Target: type II toxin-antitoxin system RelE/ParE family toxin from the Telluria group.

Target sequence: MVRWSLAAAKLLAQTLEHIDTQDPGTALIIMQRVQSALDLIVLHPALGTPTTRPGIRWFAIPKTGHLIEYRAGKTGITVTRWARQARRRKG

Starting nanobody (VHH), numbered sequentially along the chain: QVQLQESGGGLVQAGGSLRLSCAASGSIFSIYIAGWYRQAPGKQRELVAHSSSGGKTLYADSVKGRFTISRDNAKNTVYLQMNSLKPEDTAVYYCNAIIFPTDREGELYWGQGTQVTVSS

Predicted starting complex, target first:
């Protein structure tokens, strides 16, 4: 089972719309990769990296430059945050 | 209990058209993100069309210009209009959607799939 906070779903939608404006075709590929990552995390909830908040993990979605934060529960995961993956800017 | 039900699949000759429907039932505040996926035998499932609650639509290059995703929020139904069908479009088509039963938290649902077969 995969649940989404409204905030995370909204940010994902906004990101896809922005990317499609800049690079048509890429947004659908990113959404495909998001879905593939969710399929994997549902089967293996411990794959994400723990955060300092109990029960919250993050997972960088391959080839998207973005990550999700999620909470693993008894029956599945809840995606709580969609975010751009940080890069080192001073180096 | 929310459920998604696909319909509209079938056998069609190349060049023909089909309209798939994905009807959501149950307690629904909104359908937020919806997509159509397809899976041919021996292949991985692929996303072919995507719709957001803001009305933006996205398409795979292989279907762009031929397929149109749309929605009717009053009927809680998402559609895929498939024109100029080709044999390589033969697959089981699945819809999914993030459905919010209230304005707080949504859940991702999948339909059971509907077969589309395009003969040459």
């Amino acid at each position: 089972m995969v649940r989404w906070s409204l905030a995370a779903a909204k940010l994902l939608a906004q990101t896809l719309e922005h990317i499609d404006t800049q690079d048509p075709g890429t947004a659908l590929i990113i959404m495909q990769r998001v879905q593939s990552a969710l399929d994997l995390i549902v089967l293996h909830p411990a794959l994400g990296t723990p955060t300092t908040r109990p029960g919250i993990r993050w997972f960088a979605i391959p080839k998207t430059g973005h990550l999700i934060e999620y909470r693993a529960g008894k029956t599945g995961i809840t995606v709580t945050r969609w975010a751009r993956q940080a890069r080192r800017r001073k180096g | 209990q929310v459920q998604l039900q696909e319909s509209g699949g079938g056998l069609v000759q190349a060049g023909g058209s089909l309209r798939l429907s994905c009807a959501a039932s149950g307690s629904i505040f909104s359908i937020y993100i919806a997509g159509w996926y397809r899976q041919a035998p021996g292949k991985q499932r692929e996303l072919v069309a995507h719709s957001s609650s803001g009305g933006k639509t996205l398409y795979a290059d292989s279907v762009k210009g031929r397929f149109t995703i749309s929605r009717d929020n009053a009927k809680n139904t998402v559609y895929l209009q498939m024109n100029s069908l080709k044999p390589e479009d033969t697959a089981v088509y699945y819809c999914n959607a993030i459905i919010f039963p209230t304005d707080r938290e949504g859940e991702l649902y999948w339909g059971q799939g509907t077969q589309v077969t395009v003969s040459s």

The structures and binding outcomes described here were all predicted by computation, not measured.

## Design 1

The nanobody mutations L58V, E107Q and L108P greatly reduced predicted binding relative to the starting design, which remained the incumbent. No reliable complex emerged. Binder L58 had rested against target D20, A27 and L28, and binder E107 had formed a salt bridge with target R3. Binder L108 had shared a backbone hydrogen bond with target V2, a pairing that proline, lacking an amide hydrogen, may have disrupted.

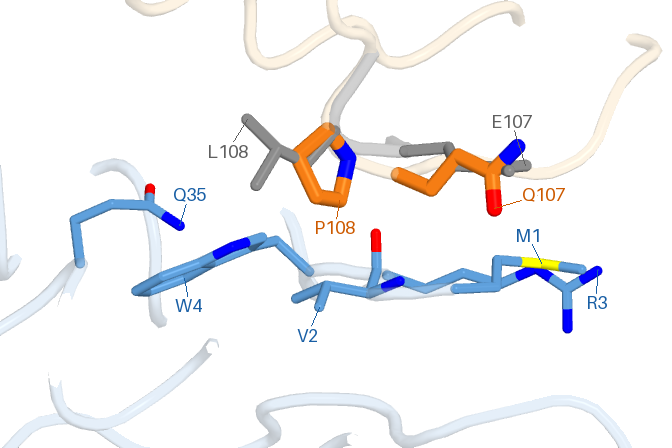
E107Q and L108P overlaid on the earlier pose near target M1, V2 and R3, with old side chains gray, new ones orange and target residues blue. Only one of the repeated predictions is pictured each time, with dashes for its possible hydrogen bonds; the text follows the consensus of the predictions, so the two can differ.

## Design 2

With R104L and G106F, predicted affinity was far lower, and the binder could not be placed with confidence. In the incumbent, these CDR3 positions hydrogen-bonded backbone to backbone with target L6 and W4, respectively. A phenyl ring in place of glycine may have hindered that close approach.

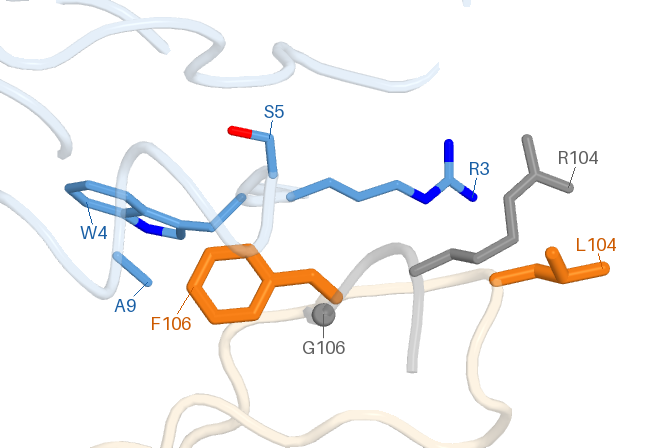
G106F and R104L overlaid on the earlier pose, beside target R3, W4, S5 and A9.

## Design 3

I33F and E107W sharply reduced predicted binding. The pose shifted: binder W107 lay among target W4, L12, M31, V34, Q35 and L38, while CDR1 position 33 moved from target L12 and A13 to D20. Framework R45 lost its salt bridge to target D39. The indole may have drawn the binder toward a hydrophobic patch at the expense of its original contacts.

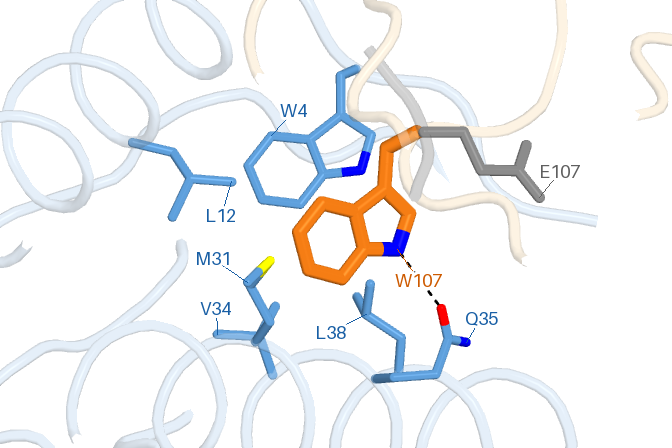
E107W with the old binder overlaid on the new pose, among target W4, L12, M31, V34, Q35 and L38.

## Design 4

Pairing G106K with L108Y gave much lower predicted affinity and no dependable pose. Both original residues belonged to the CDR3 stretch that paired with the target strand at V2 and W4. Larger side chains may have disturbed that pairing, though their separate effects were unresolved.

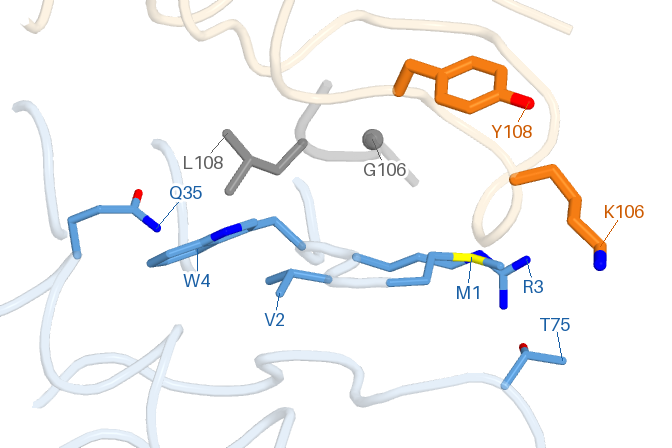
L108Y and G106K overlaid on the earlier pose, near target V2, R3, W4 and Q35.

## Design 5

Predicted binding was greatly reduced by I33R, I98M and E107G, leaving the binding mode uncertain. Binder I33 had contacted target L12 and A13, and binder I98 had contacted target W4. Arginine plausibly suited the nonpolar helix face poorly, while glycine removed the side chain that had met target M1 and R3.

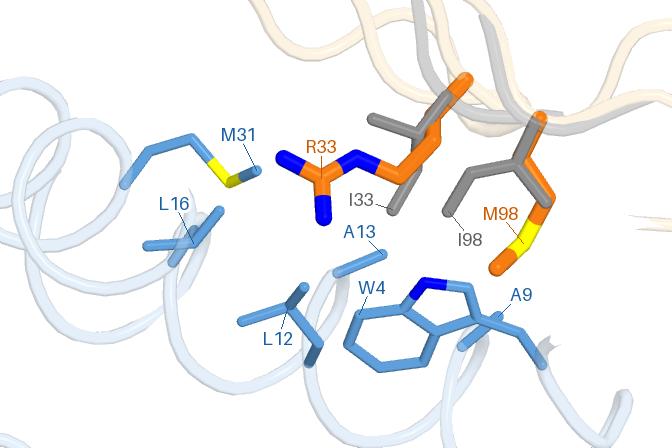
I33R and I98M overlaid on the earlier pose, near target W4, L12, A13 and M31.

## Design 6

The CDR3 mutations I98W, E105P and E107G made predicted affinity far lower. The original residues had covered target W4, R3 and M1, but the variant had no trustworthy pose to compare. Introducing rigid proline and flexible glycine on either side of binder G106 may have unsettled its pairing with the target strand.

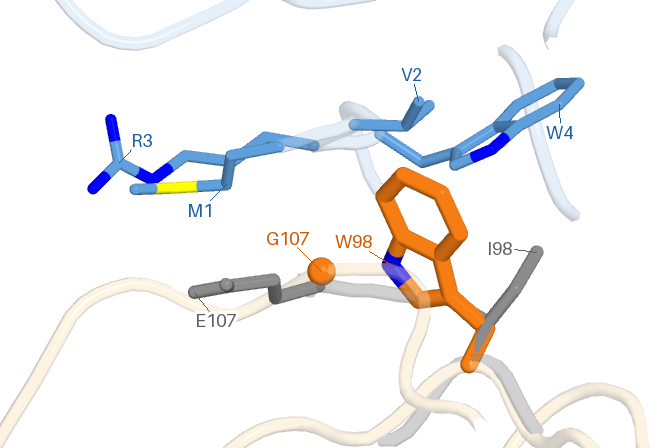
I98W and E107G overlaid on the earlier pose, beside target M1, V2, R3 and W4.

## Design 7

L58W with E105W strongly reduced predicted binding. In CDR2, W58 kept leucine's partners, added target L16 and E17, and hydrogen-bonded to target D20. Binder position 105 left target R3 for W4, S5 and T78. The wider contacts did not explain the loss, although fitting the bulky rings or removing a negative charge near target R3 may have been costly.

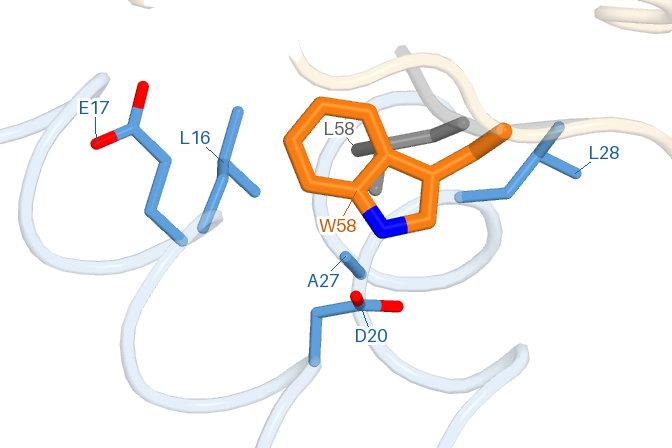
L58W beside target L16, E17, D20, A27 and L28.

## Design 8

Predicted affinity was much lower with G54L, R104L and G106Y. Binder L54 reached target A13 and Q14, and binder Y106 kept the backbone bond to target W4 while contacting L6 and A9. However, position 104 lost its backbone bond to target L6, and binder Y32, I33 and F100 lost contact with target L6, L12 and S5, respectively. The tyrosine may have displaced the neighboring loops.

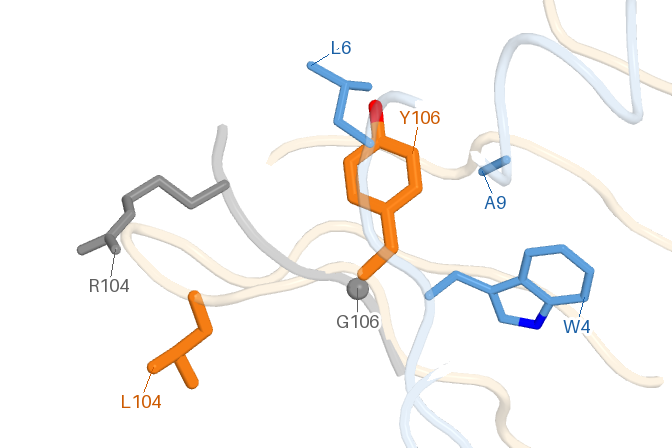
G106Y and R104L with target W4, L6 and A9.

## Design 9

S52V, G54K and L58I, all in CDR2, reduced predicted binding. Binder V52 lay against target L16 and E17 but could not make serine's hydrogen bond to E17, and binder K54 found no lasting partner. Binder I58 lost target A27, while binder I33 gained target M31. The new packing apparently did not compensate for what was lost.

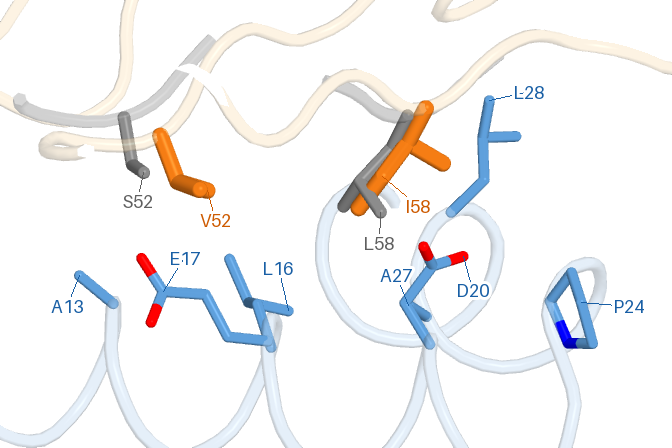
L58I and S52V near target L16, E17, D20, A27 and L28.

## Design 10

L58M and E107T improved predicted binding, and both were carried forward in the new incumbent. Binder M58 retained target D20 and L28 and exchanged A27 for L16 and E17; its flexible, unbranched chain may have fitted better between the target helices. Binder T107 kept target M1 but gave up the salt bridge to R3, which binder E105 took over. Neither mutation could be credited alone.

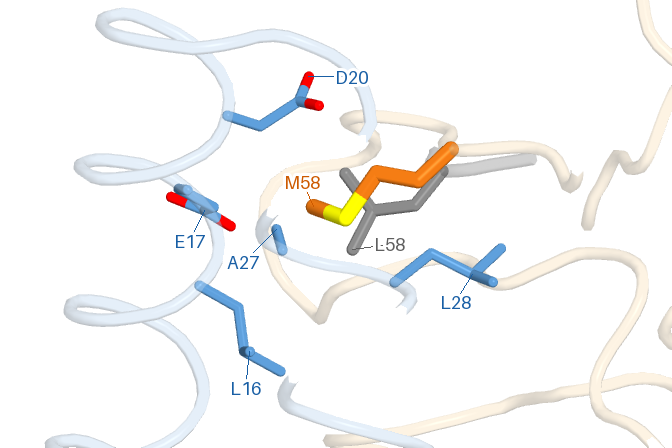
L58M among target L16, E17, D20, A27 and L28.

## Design 11

Against this incumbent, N96K, F100V and G106M gave far lower predicted affinity. No convincing pose was found. Binder N96 had only grazed target Q35, whereas binder F100 had covered target S5, L6 and A9. Valine was perhaps too small for that surface, and methionine may have disturbed the backbone pairing with target W4.

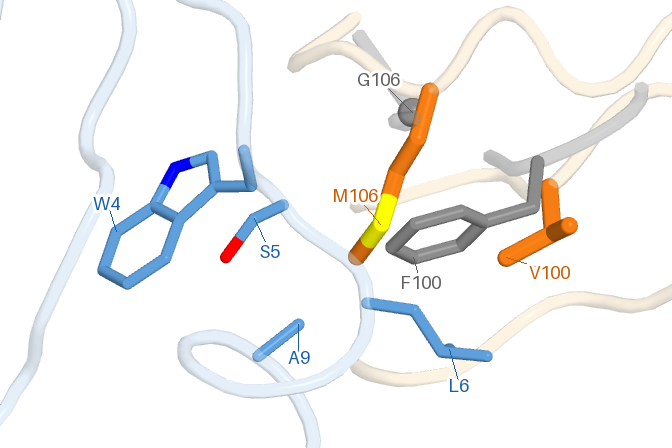
G106M and F100V overlaid on the earlier pose, beside target W4, S5, L6 and A9.

## Design 12

K56R and L108I left predicted binding essentially unchanged and were not kept. Binder R56 preserved lysine's contact with target E17 and salt bridge to D20, suggesting that either cation suited this acidic patch. Binder I108 maintained the backbone bond to target V2 and also reached W4, without evident benefit.

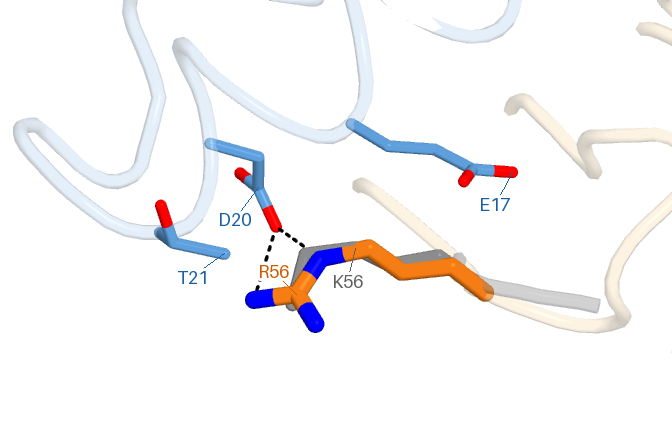
K56R beside target E17, D20 and T21.

## Design 13

Combining I33Y, M58I and L108M greatly reduced predicted binding. Binder Y33 kept target M31 but lost L12 and A13, and binder I58 lost target L16 and E17. Binder H50 also parted from target M31, and binder G54 lost a backbone hydrogen bond to target E17. Since binder M108 stayed paired with target V2, the damage probably lay along the helices.

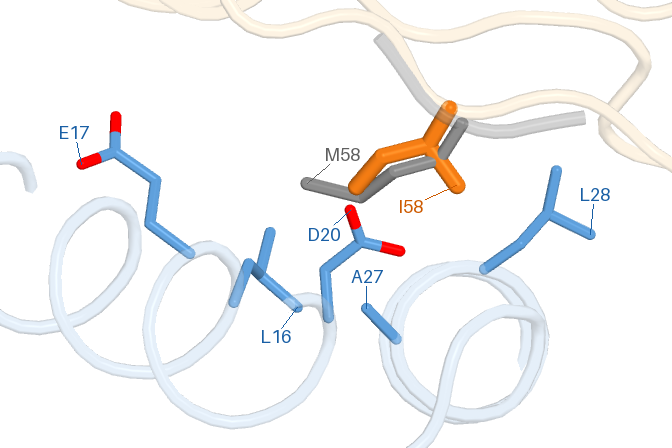
M58I with target L16, E17, D20, A27 and L28.

## Design 14

With S53H and D103L, predicted binding was about the same, so the incumbent stood. Binder position 53 went from brushing target A13 and E17 to brushing only E17, and position 103 remained in marginal contact with target L6. Both seemed too peripheral to matter much.

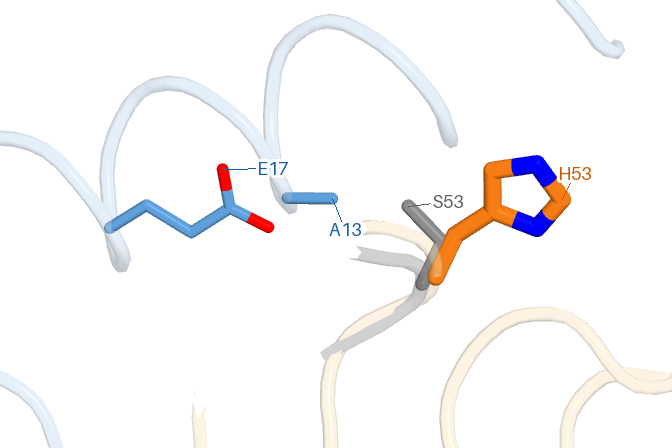
S53H near target A13 and E17.

## Design 15

G55N, M58K and G106Y made predicted affinity much lower, and the complex could not be modelled reliably. Binder G55 had only skimmed target E17. Lysine at 58 might have complemented target E17 and D20, but it also brought charge to where methionine had met target L16 and L28. Replacing binder G106 again put bulk at the strand pairing, another possible cause.

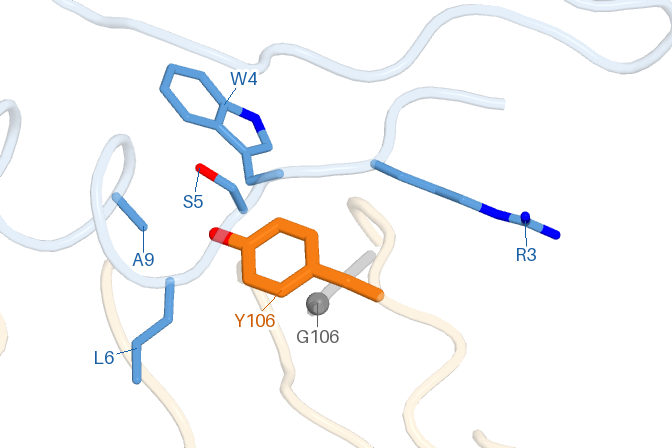
G106Y overlaid on the earlier pose, near target R3, W4, S5, L6 and A9.

## Design 16

Y32F, S53N and I98L gave higher predicted affinity, and this design became the incumbent. Binder F32 kept target L6, A9 and K10 and added A13, so a ring without the hydroxyl may have suited this largely nonpolar helix face. Binder L98 still met target W4, and binder N53 stayed at the fringe near target A13 and E17. Their individual contributions were not isolated.

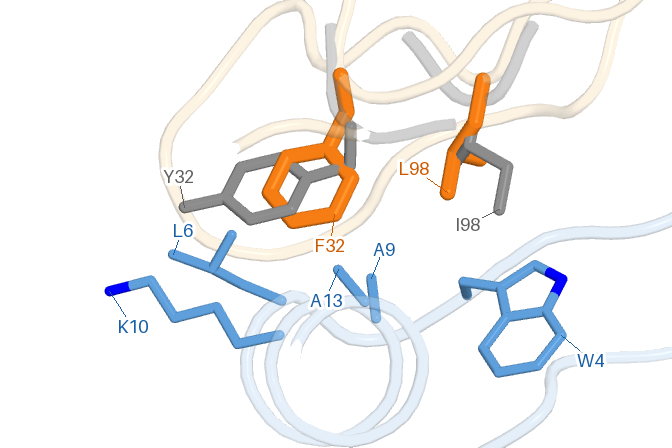
Y32F and I98L with target W4, L6, A9, K10 and A13.

## Design 17

Predicted binding was roughly unchanged by F32W, L98W and L108M, which were not adopted. Binder W98 extended from target W4 to A9, L12 and M31, and binder M108 added target W4 and L38. Meanwhile, binder W32, H50 and F100 lost target A13, L16 and S5, respectively, and binder G54 lost its hydrogen bond to target E17. Gains and losses may have cancelled.

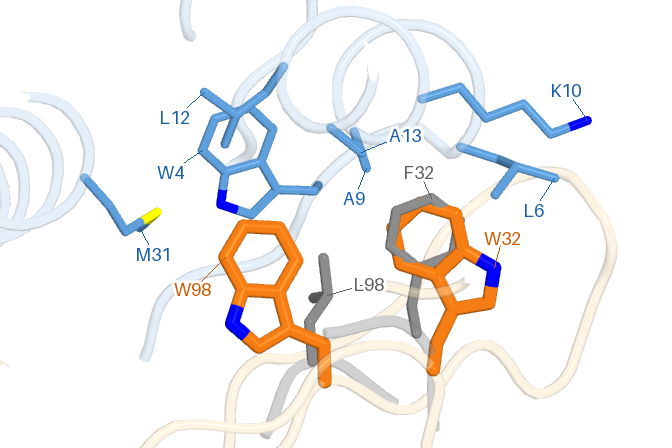
F32W and L98W among target W4, L6, A9, K10, L12, A13 and M31.

## Final design

Design 16 was the best overall, carrying Y32F, S53N, L58M, I98L and E107T. Its predicted binding was greatly improved over the start, and its interface was modelled with confidence.

Final sequence: QVQLQESGGGLVQAGGSLRLSCAASGSIFSIFIAGWYRQAPGKQRELVAHSSNGGKTMYADSVKGRFTISRDNAKNTVYLQMNSLKPEDTAVYYCNALIFPTDREGTLYWGQGTQVTVSS

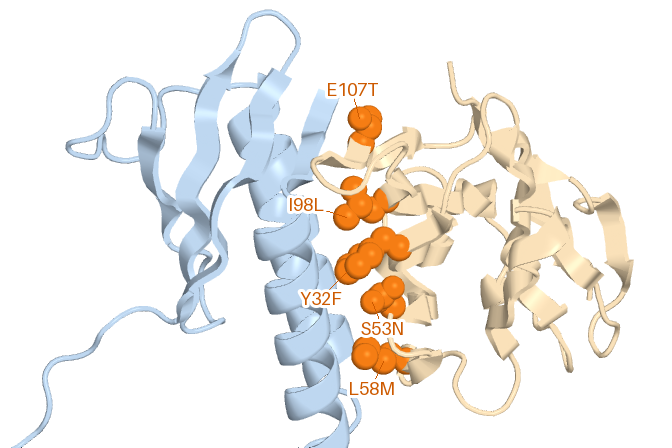
The whole final complex, with the target pale blue, the binder pale orange and side chains that differ from the start as orange spheres.

## What the predictions favored

Along the target's N-terminal strand, the predictions favored a CDR3 that paired through its backbone, with binder R104, G106 and L108 bonded to target L6, W4 and V2. Every design replacing G106 had far lower predicted affinity, although each carried other mutations. Position 108 accepted leucine, isoleucine or methionine. The salt bridge from position 107 was dispensable when threonine sat there and binder E105 could meet target R3.

On the adjoining nonpolar surface, the preferred binder residues were phenylalanine at 32 and 100 around target L6 and A9, leucine at 98 against target W4, and flexible methionine at 58 between the helices. The target's acidic E17 and D20 were best matched by a small hydrogen-bonding residue at binder 52 and a cation at 56. The unmutated framework completed the interface, with binder Y37 and W110 on target Q35, L47 on target L28, M31 and Q32, and R45 bridging to target D39.

With the caveat that mutations always came in groups, the predictions argued against replacing binder G106, putting aromatic residues or arginine at 33, moving to β-branched, bulky or charged residues at 58, or adding proline or further glycine to the paired CDR3 stretch. They favored side chains that preserved the strand pairing and helix contacts together over larger ones that simply touched more of the target.